Biochemist: A glycine exposed on a helix, with no side chain to cover the backbone, is the most distinctive residue of this site on a Streptomyces anti-sigma factor antagonist.

The target sequence is MDASDHDSEGGLSVLGVQFHRPNAYILTVRGVTGPGSSDVLDHAFTRATAVAQPVIVDLGALEFGDATLLGHLLGAYQSHRAVLVGPLSASFSRRLAVTGAASVFTVHATLTQALNGITLPPGADT

The starting nanobody is QVQLVESGGGLVQAGGSLRLSCAASGSISSYRIVGWYRQAPGKQRELVAAIFRKGNLLYADSVKGRFTLSRDNAKNTVYLQMNSLKPEDTAVYYCNVQDSTFYWGQGTQVTVSS

Structural biologist: Every structure and binding verdict here is computed, not measured. Numbering runs sequentially along each chain, without an antibody scheme, and each mutant is compared with the working design, the best so far.

Biochemist: What does p.Arg32Glu do in the nanobody's CDR1?

Structural biologist: It is predicted to bind far worse. Arg32 forms a salt bridge with target Asp42 and lies against Gly71 and His72. The mutant cannot be placed reliably, but glutamate would probably repel that aspartate.

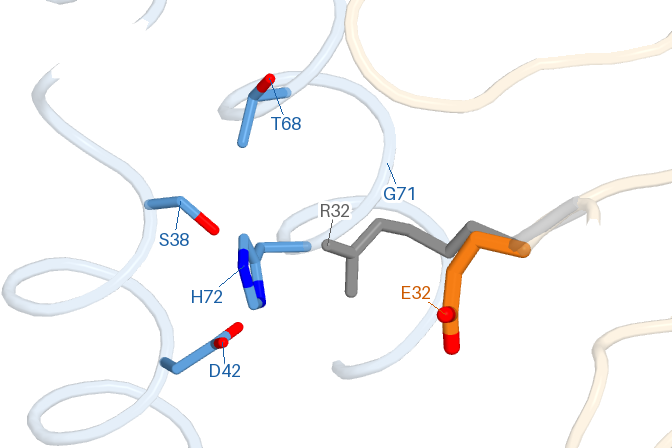
The p.Arg32Glu mutant is overlaid on the earlier pose near target Asp42, Gly71 and His72, with the old side chain gray, the new one orange and target residues blue. Each close-up shows one of several predicted models, with close polar atoms joined by dashes; the discussion ignores those that don't recur across predictions.

Biochemist: And p.Thr101Glu, in CDR3?

Structural biologist: Predicted binding is essentially unchanged. Both side chains only graze target Ala67, so the charge presumably sits too far out to matter. We keep threonine.

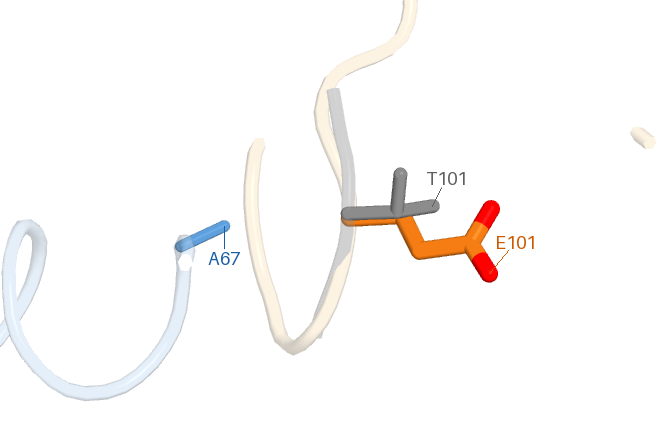
The p.Thr101Glu mutation is shown beside target Ala67.

Biochemist: How about p.Leu58Ile in CDR2?

Structural biologist: That ranks far lower. Leu58 rests against target Tyr77 and Gln78. Isoleucine branches closer to the backbone and may fit poorly there, though the mutant has no dependable pose to confirm it.

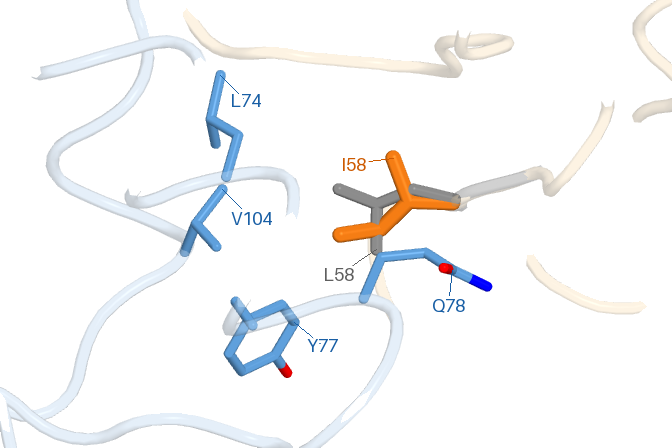
The p.Leu58Ile mutant is overlaid on the earlier pose near target Tyr77 and Gln78.

Biochemist: What happens with p.Ile33Val in CDR1?

Structural biologist: It comes out ahead in the prediction and becomes the working design. Ile33 touches target Gly71 and Leu74, whereas valine keeps only Gly71. Losing a contact doesn't explain a gain, though a smaller branched residue may settle more easily against the helix.

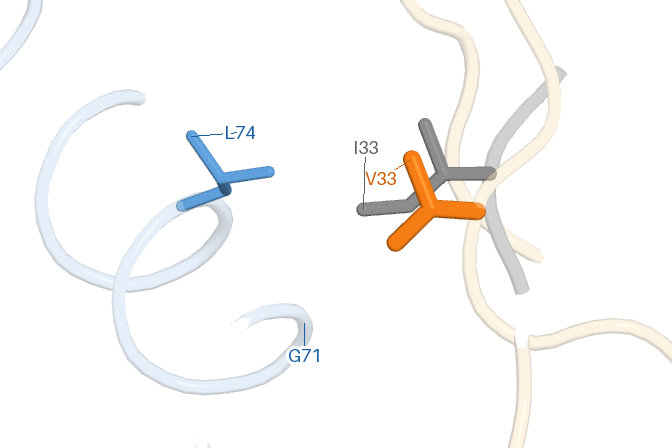
The p.Ile33Val mutation is shown with target Gly71 and Leu74.

Biochemist: What about p.Arg32Asn + p.Phe102Lys?

Structural biologist: Predicted binding is sharply reduced, and the pose is uncertain. Asparagine cannot reproduce the salt bridge from Arg32 to target Asp42, and may not reach His72, which the arginine now hydrogen-bonds. In CDR3, lysine brings charge where Phe102 covers target Ala67, Leu70, Arg95 and Thr99. Either mutation could be responsible.

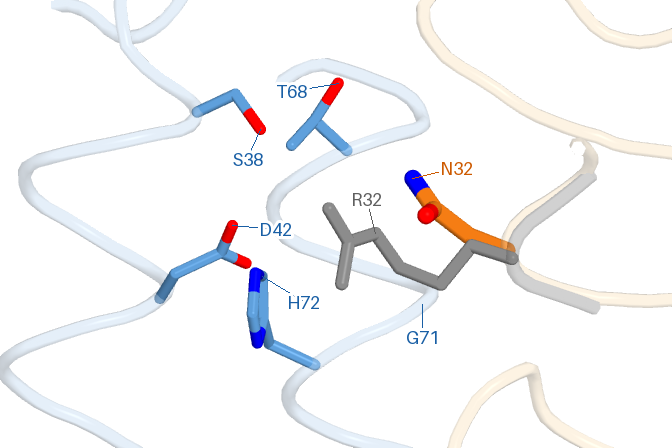
The p.Arg32Asn mutation is overlaid on the earlier pose near target Asp42, Gly71 and His72.

Biochemist: Where does p.Val33Leu land?

Structural biologist: It ranks lower. Leucine gives up valine's contact with target Gly71 and only brushes Leu74. The nanobody's Leu58 picks up Leu74, but its framework residues Tyr37 and Trp104 lose target Gly100 and Thr99, respectively. That suggests leucine's shape shifts the whole fit.

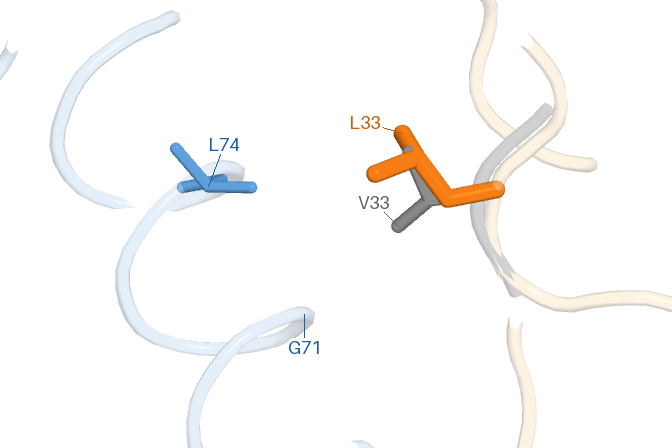
The p.Val33Leu mutation is shown with target Gly71 and Leu74.

Biochemist: And p.Asp99Tyr + p.Ser100Pro, in CDR3?

Structural biologist: The pair falls far behind in the prediction, with no trustworthy pose. The nanobody's Asp99 makes backbone hydrogen bonds with target Thr68, while its Ser100 skims Pro35 and Asp66 through Thr68. A bulky ring or a rigid proline could disturb the loop, and this mutant cannot separate them.

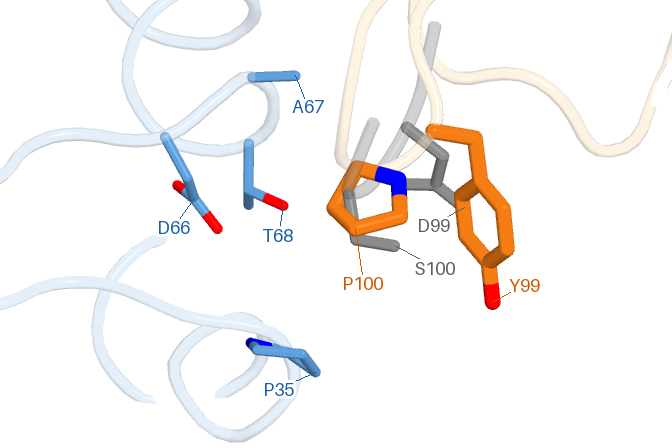
The p.Asp99Tyr + p.Ser100Pro mutant is overlaid on the earlier pose near target Pro35, Asp66, Ala67 and Thr68.

Biochemist: What does p.Phe52Val do in CDR2?

Structural biologist: It is predicted to impair binding. Valine still meets target Leu74, Gly75 and Gln78, and the nanobody's Val33 gains Leu74, but its Asn56 loses a hydrogen bond to Gln78. A broad ring probably fills the space over the glycine better and helps position that neighbor.

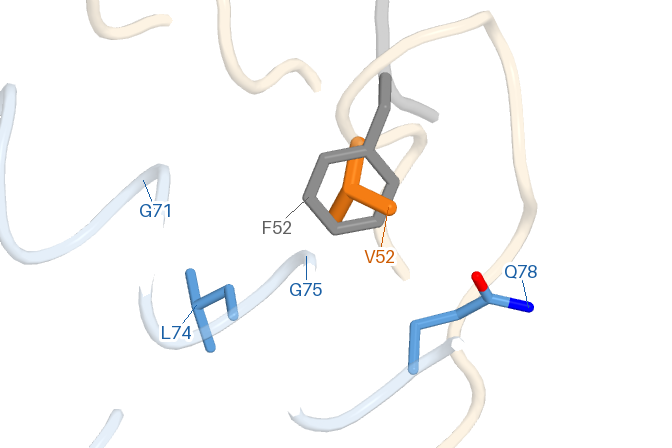
The p.Phe52Val mutation is shown with target Leu74, Gly75 and Gln78.

Biochemist: How does p.Thr101Ser fare?

Structural biologist: It ranks about level, so threonine stays. Serine also just grazes target Ala67, and a new contact between the nanobody's Ser100 and target Pro35 brings no evident benefit.

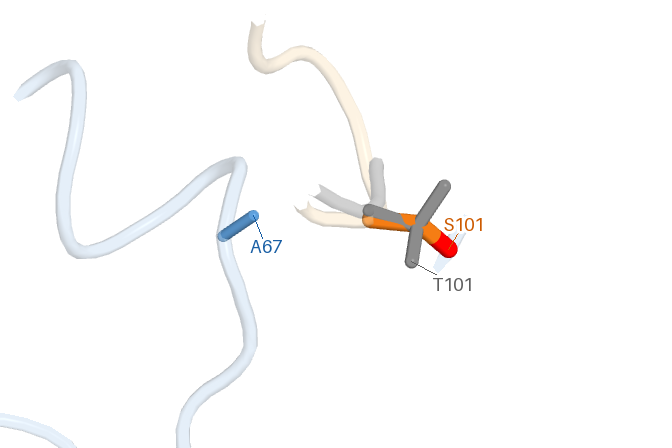
The p.Thr101Ser mutation is shown beside target Ala67.

Biochemist: And p.Leu57Lys + p.Leu58Ile?

Structural biologist: This mutant is predicted to bind much worse, and its placement is unresolved. Leu57 hydrogen-bonds to target Gln78 through the backbone, which lysine could in principle also do. Replacing Leu58, against target Tyr77 and Gln78, has a large predicted cost by itself, so we learn little about lysine.

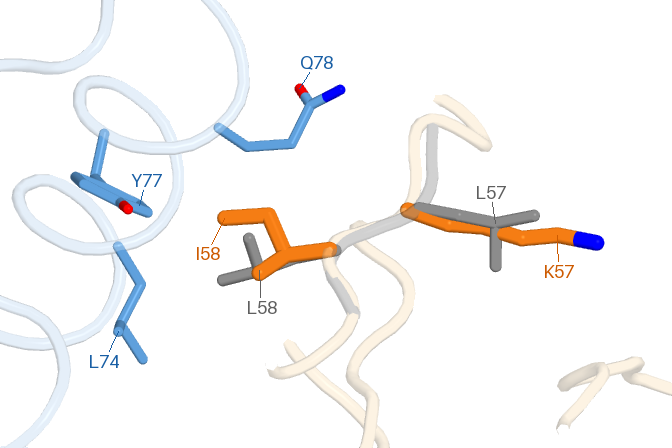
The p.Leu57Lys + p.Leu58Ile mutant is overlaid on the earlier pose near target Leu74, Tyr77 and Gln78.

Biochemist: What about p.Val33Phe?

Structural biologist: It ranks far lower. Valine sits against target Gly71, where the helix backbone is close and a ring probably has too little room. That remains an inference, since no convincing pose emerges.

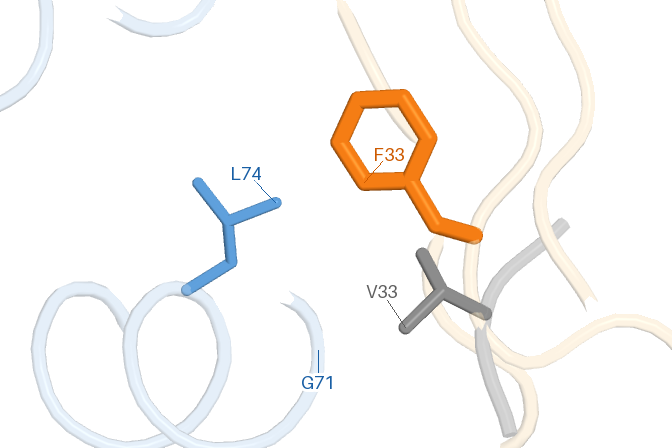
The p.Val33Phe mutant is overlaid on the earlier pose near target Gly71 and Leu74.

Biochemist: And p.Asp99Phe?

Structural biologist: Predicted binding drops steeply. The backbone hydrogen bonds with target Thr68 give way to a glancing touch, although the nanobody's Gln98 gains contact with Ala67. The side chain seems to matter by shaping the loop that presents the backbone.

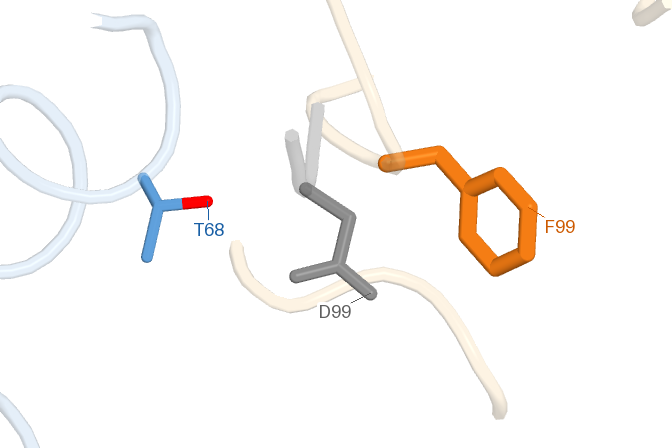
The p.Asp99Phe mutation is shown beside target Thr68.

Biochemist: What does p.Gln98Asn do, also in CDR3?

Structural biologist: It is predicted to improve binding, and we carry it forward. Glutamine only skims target Ala67, Leu70, Gly71 and Leu74. Asparagine, one methylene shorter, nestles against Ala67 and hydrogen-bonds to its backbone, so its reach appears better matched. Framework Leu47 also gains a backbone hydrogen bond to target Ser103.

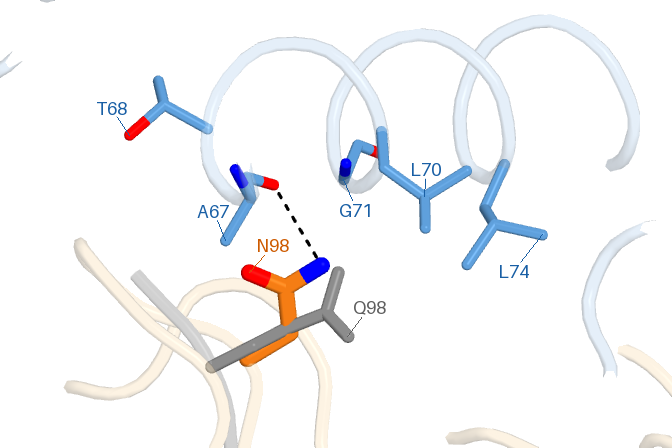
The p.Gln98Asn mutation is shown with target Ala67, Leu70, Gly71 and Leu74.

Biochemist: How about p.Thr101Ser + p.Phe102Asp?

Structural biologist: Together they come out far behind in the prediction. Neither new residue holds a steady contact, so the patch under Phe102 is vacated. The nanobody's Val33 leaves target Gly71, and the new hydrogen bonds from its Asn98 and Leu47 disappear. Framework Arg45 gains one to the backbone of target Val98, apparently little compensation.

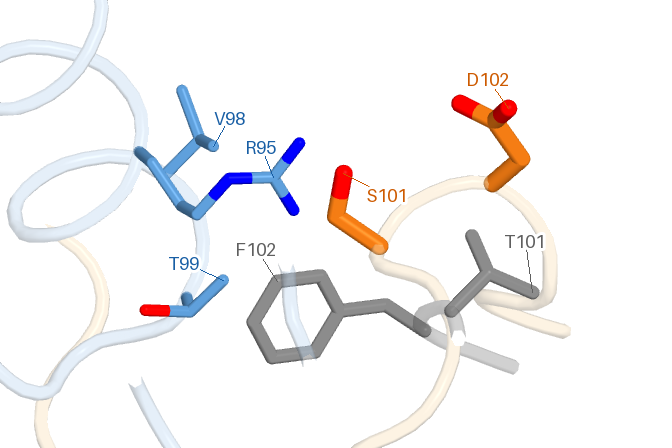
For p.Thr101Ser + p.Phe102Asp, the old binder is overlaid on the new pose near target Arg95, Val98 and Thr99.

Biochemist: And p.Phe102Asp alone?

Structural biologist: It too ranks far lower, so aspartate suffices for the drop. Contacts with target Ala67, Leu70, Arg95 and Thr99 go, as do the same three from the nanobody's Val33, Leu47 and Asn98. Despite the nearby arginine, this patch seems to need nonpolar cover.

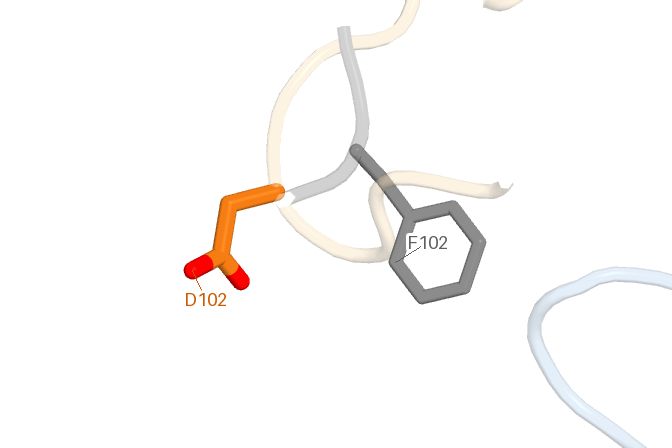
For p.Phe102Asp, the old binder is overlaid on the new pose.

Biochemist: What happens with p.Asp99Pro?

Structural biologist: The mutant is predicted to bind worse. Proline trades the hydrogen bond with target Thr68 for contacts with Leu70 and Thr99, and the nanobody's Arg45 bonds to the backbone of target Val98. However, the nanobody's Asn98 loses its bond to target Ala67, Phe102 leaves that alanine, and Tyr37 leaves target Gly100. Proline's constrained backbone probably rearranges CDR3.

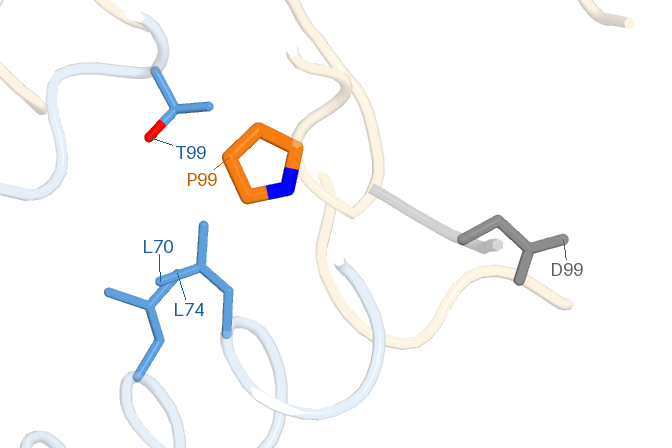
For p.Asp99Pro, the old binder is overlaid on the new pose near target Leu70, Leu74 and Thr99.

Biochemist: And p.Arg32Lys?

Structural biologist: Predicted binding is reduced. Lysine preserves the salt bridge to target Asp42 but loses the packing against Gly71 and His72 and the hydrogen bond to His72. Arginine's flat guanidinium group seems to offer more than charge here.

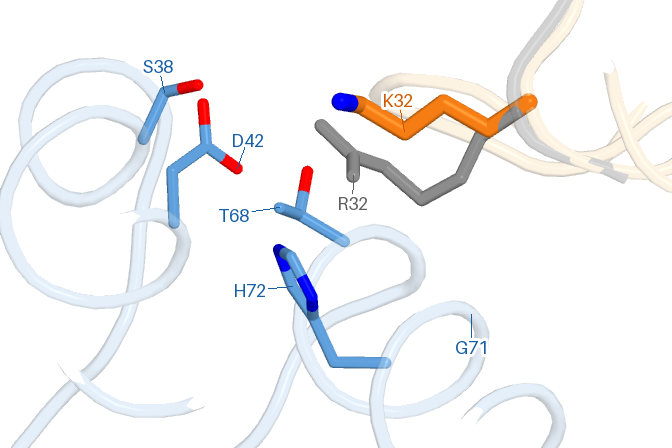
The p.Arg32Lys mutation is shown with target Asp42, Gly71 and His72.

Biochemist: What about p.Val33Ile + p.Phe102Leu?

Structural biologist: It ranks higher and becomes the working design. Ile33 regains target Leu74 alongside Gly71, while Leu102 keeps target Ala67 and Thr99 but releases Leu70 and Arg95. The nanobody's Arg32 also loses its contacts with target Gly71 and His72, so the contacts don't readily explain the gain. Isoleucine ranks below valine in the starting background, which hints at a role for leucine, but neither mutation is isolated in this one.

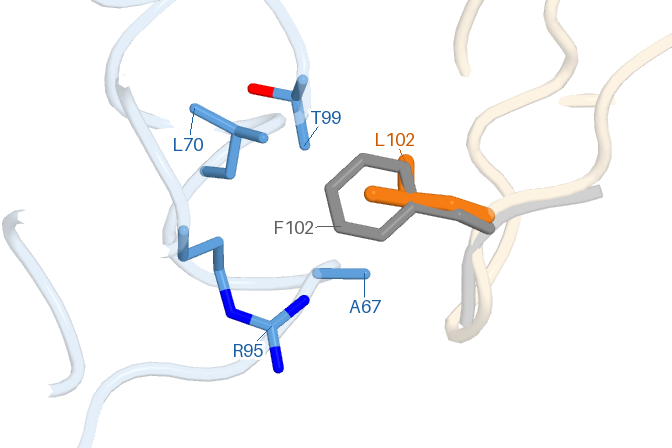
The p.Phe102Leu mutation is shown with target Ala67, Leu70, Arg95 and Thr99.

Biochemist: Which design is best overall?

Structural biologist: That last one, with a confidently modelled interface and far better predicted binding than the start. With Ile33 restored, its net change is p.Gln98Asn + p.Phe102Leu.

Its sequence is QVQLVESGGGLVQAGGSLRLSCAASGSISSYRIVGWYRQAPGKQRELVAAIFRKGNLLYADSVKGRFTLSRDNAKNTVYLQMNSLKPEDTAVYYCNVNDSTLYWGQGTQVTVSS

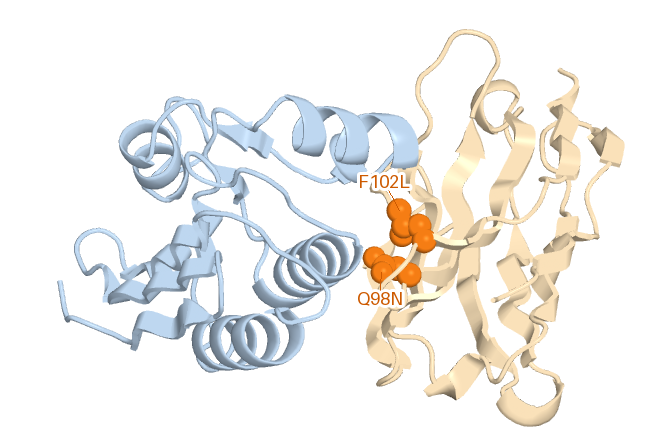
The whole final complex has the target in pale blue and the binder in pale orange, with side chains that differ from the start as orange spheres.

Biochemist: So what does this target want from a binder?

Structural biologist: The predictions favor closely fitted nonpolar side chains, edged with hydrogen bonds. On the nanobody, that means valine or isoleucine at 33 over target Gly71, phenylalanine at 52 over Gly75, leucine at 58 against Tyr77 and Gln78, and leucine or phenylalanine at 102 against Ala67 and Thr99. Nanobody Asn98 bonds to the backbone of target Ala67, and Asn56 and the Leu57 backbone hold target Gln78. The untested framework residues Tyr37, Arg45, Leu47 and Trp104 cover the target from Thr99 to Val104.

The predictions also favor keeping the nanobody's Arg32 and Asp99, although neither is a firm contact in the final model, while position 101 tolerates serine or glutamate. They disfavor glutamate or lysine at 32, leucine or phenylalanine at 33, valine at 52, isoleucine at 58, phenylalanine or proline at 99, and aspartate at 102.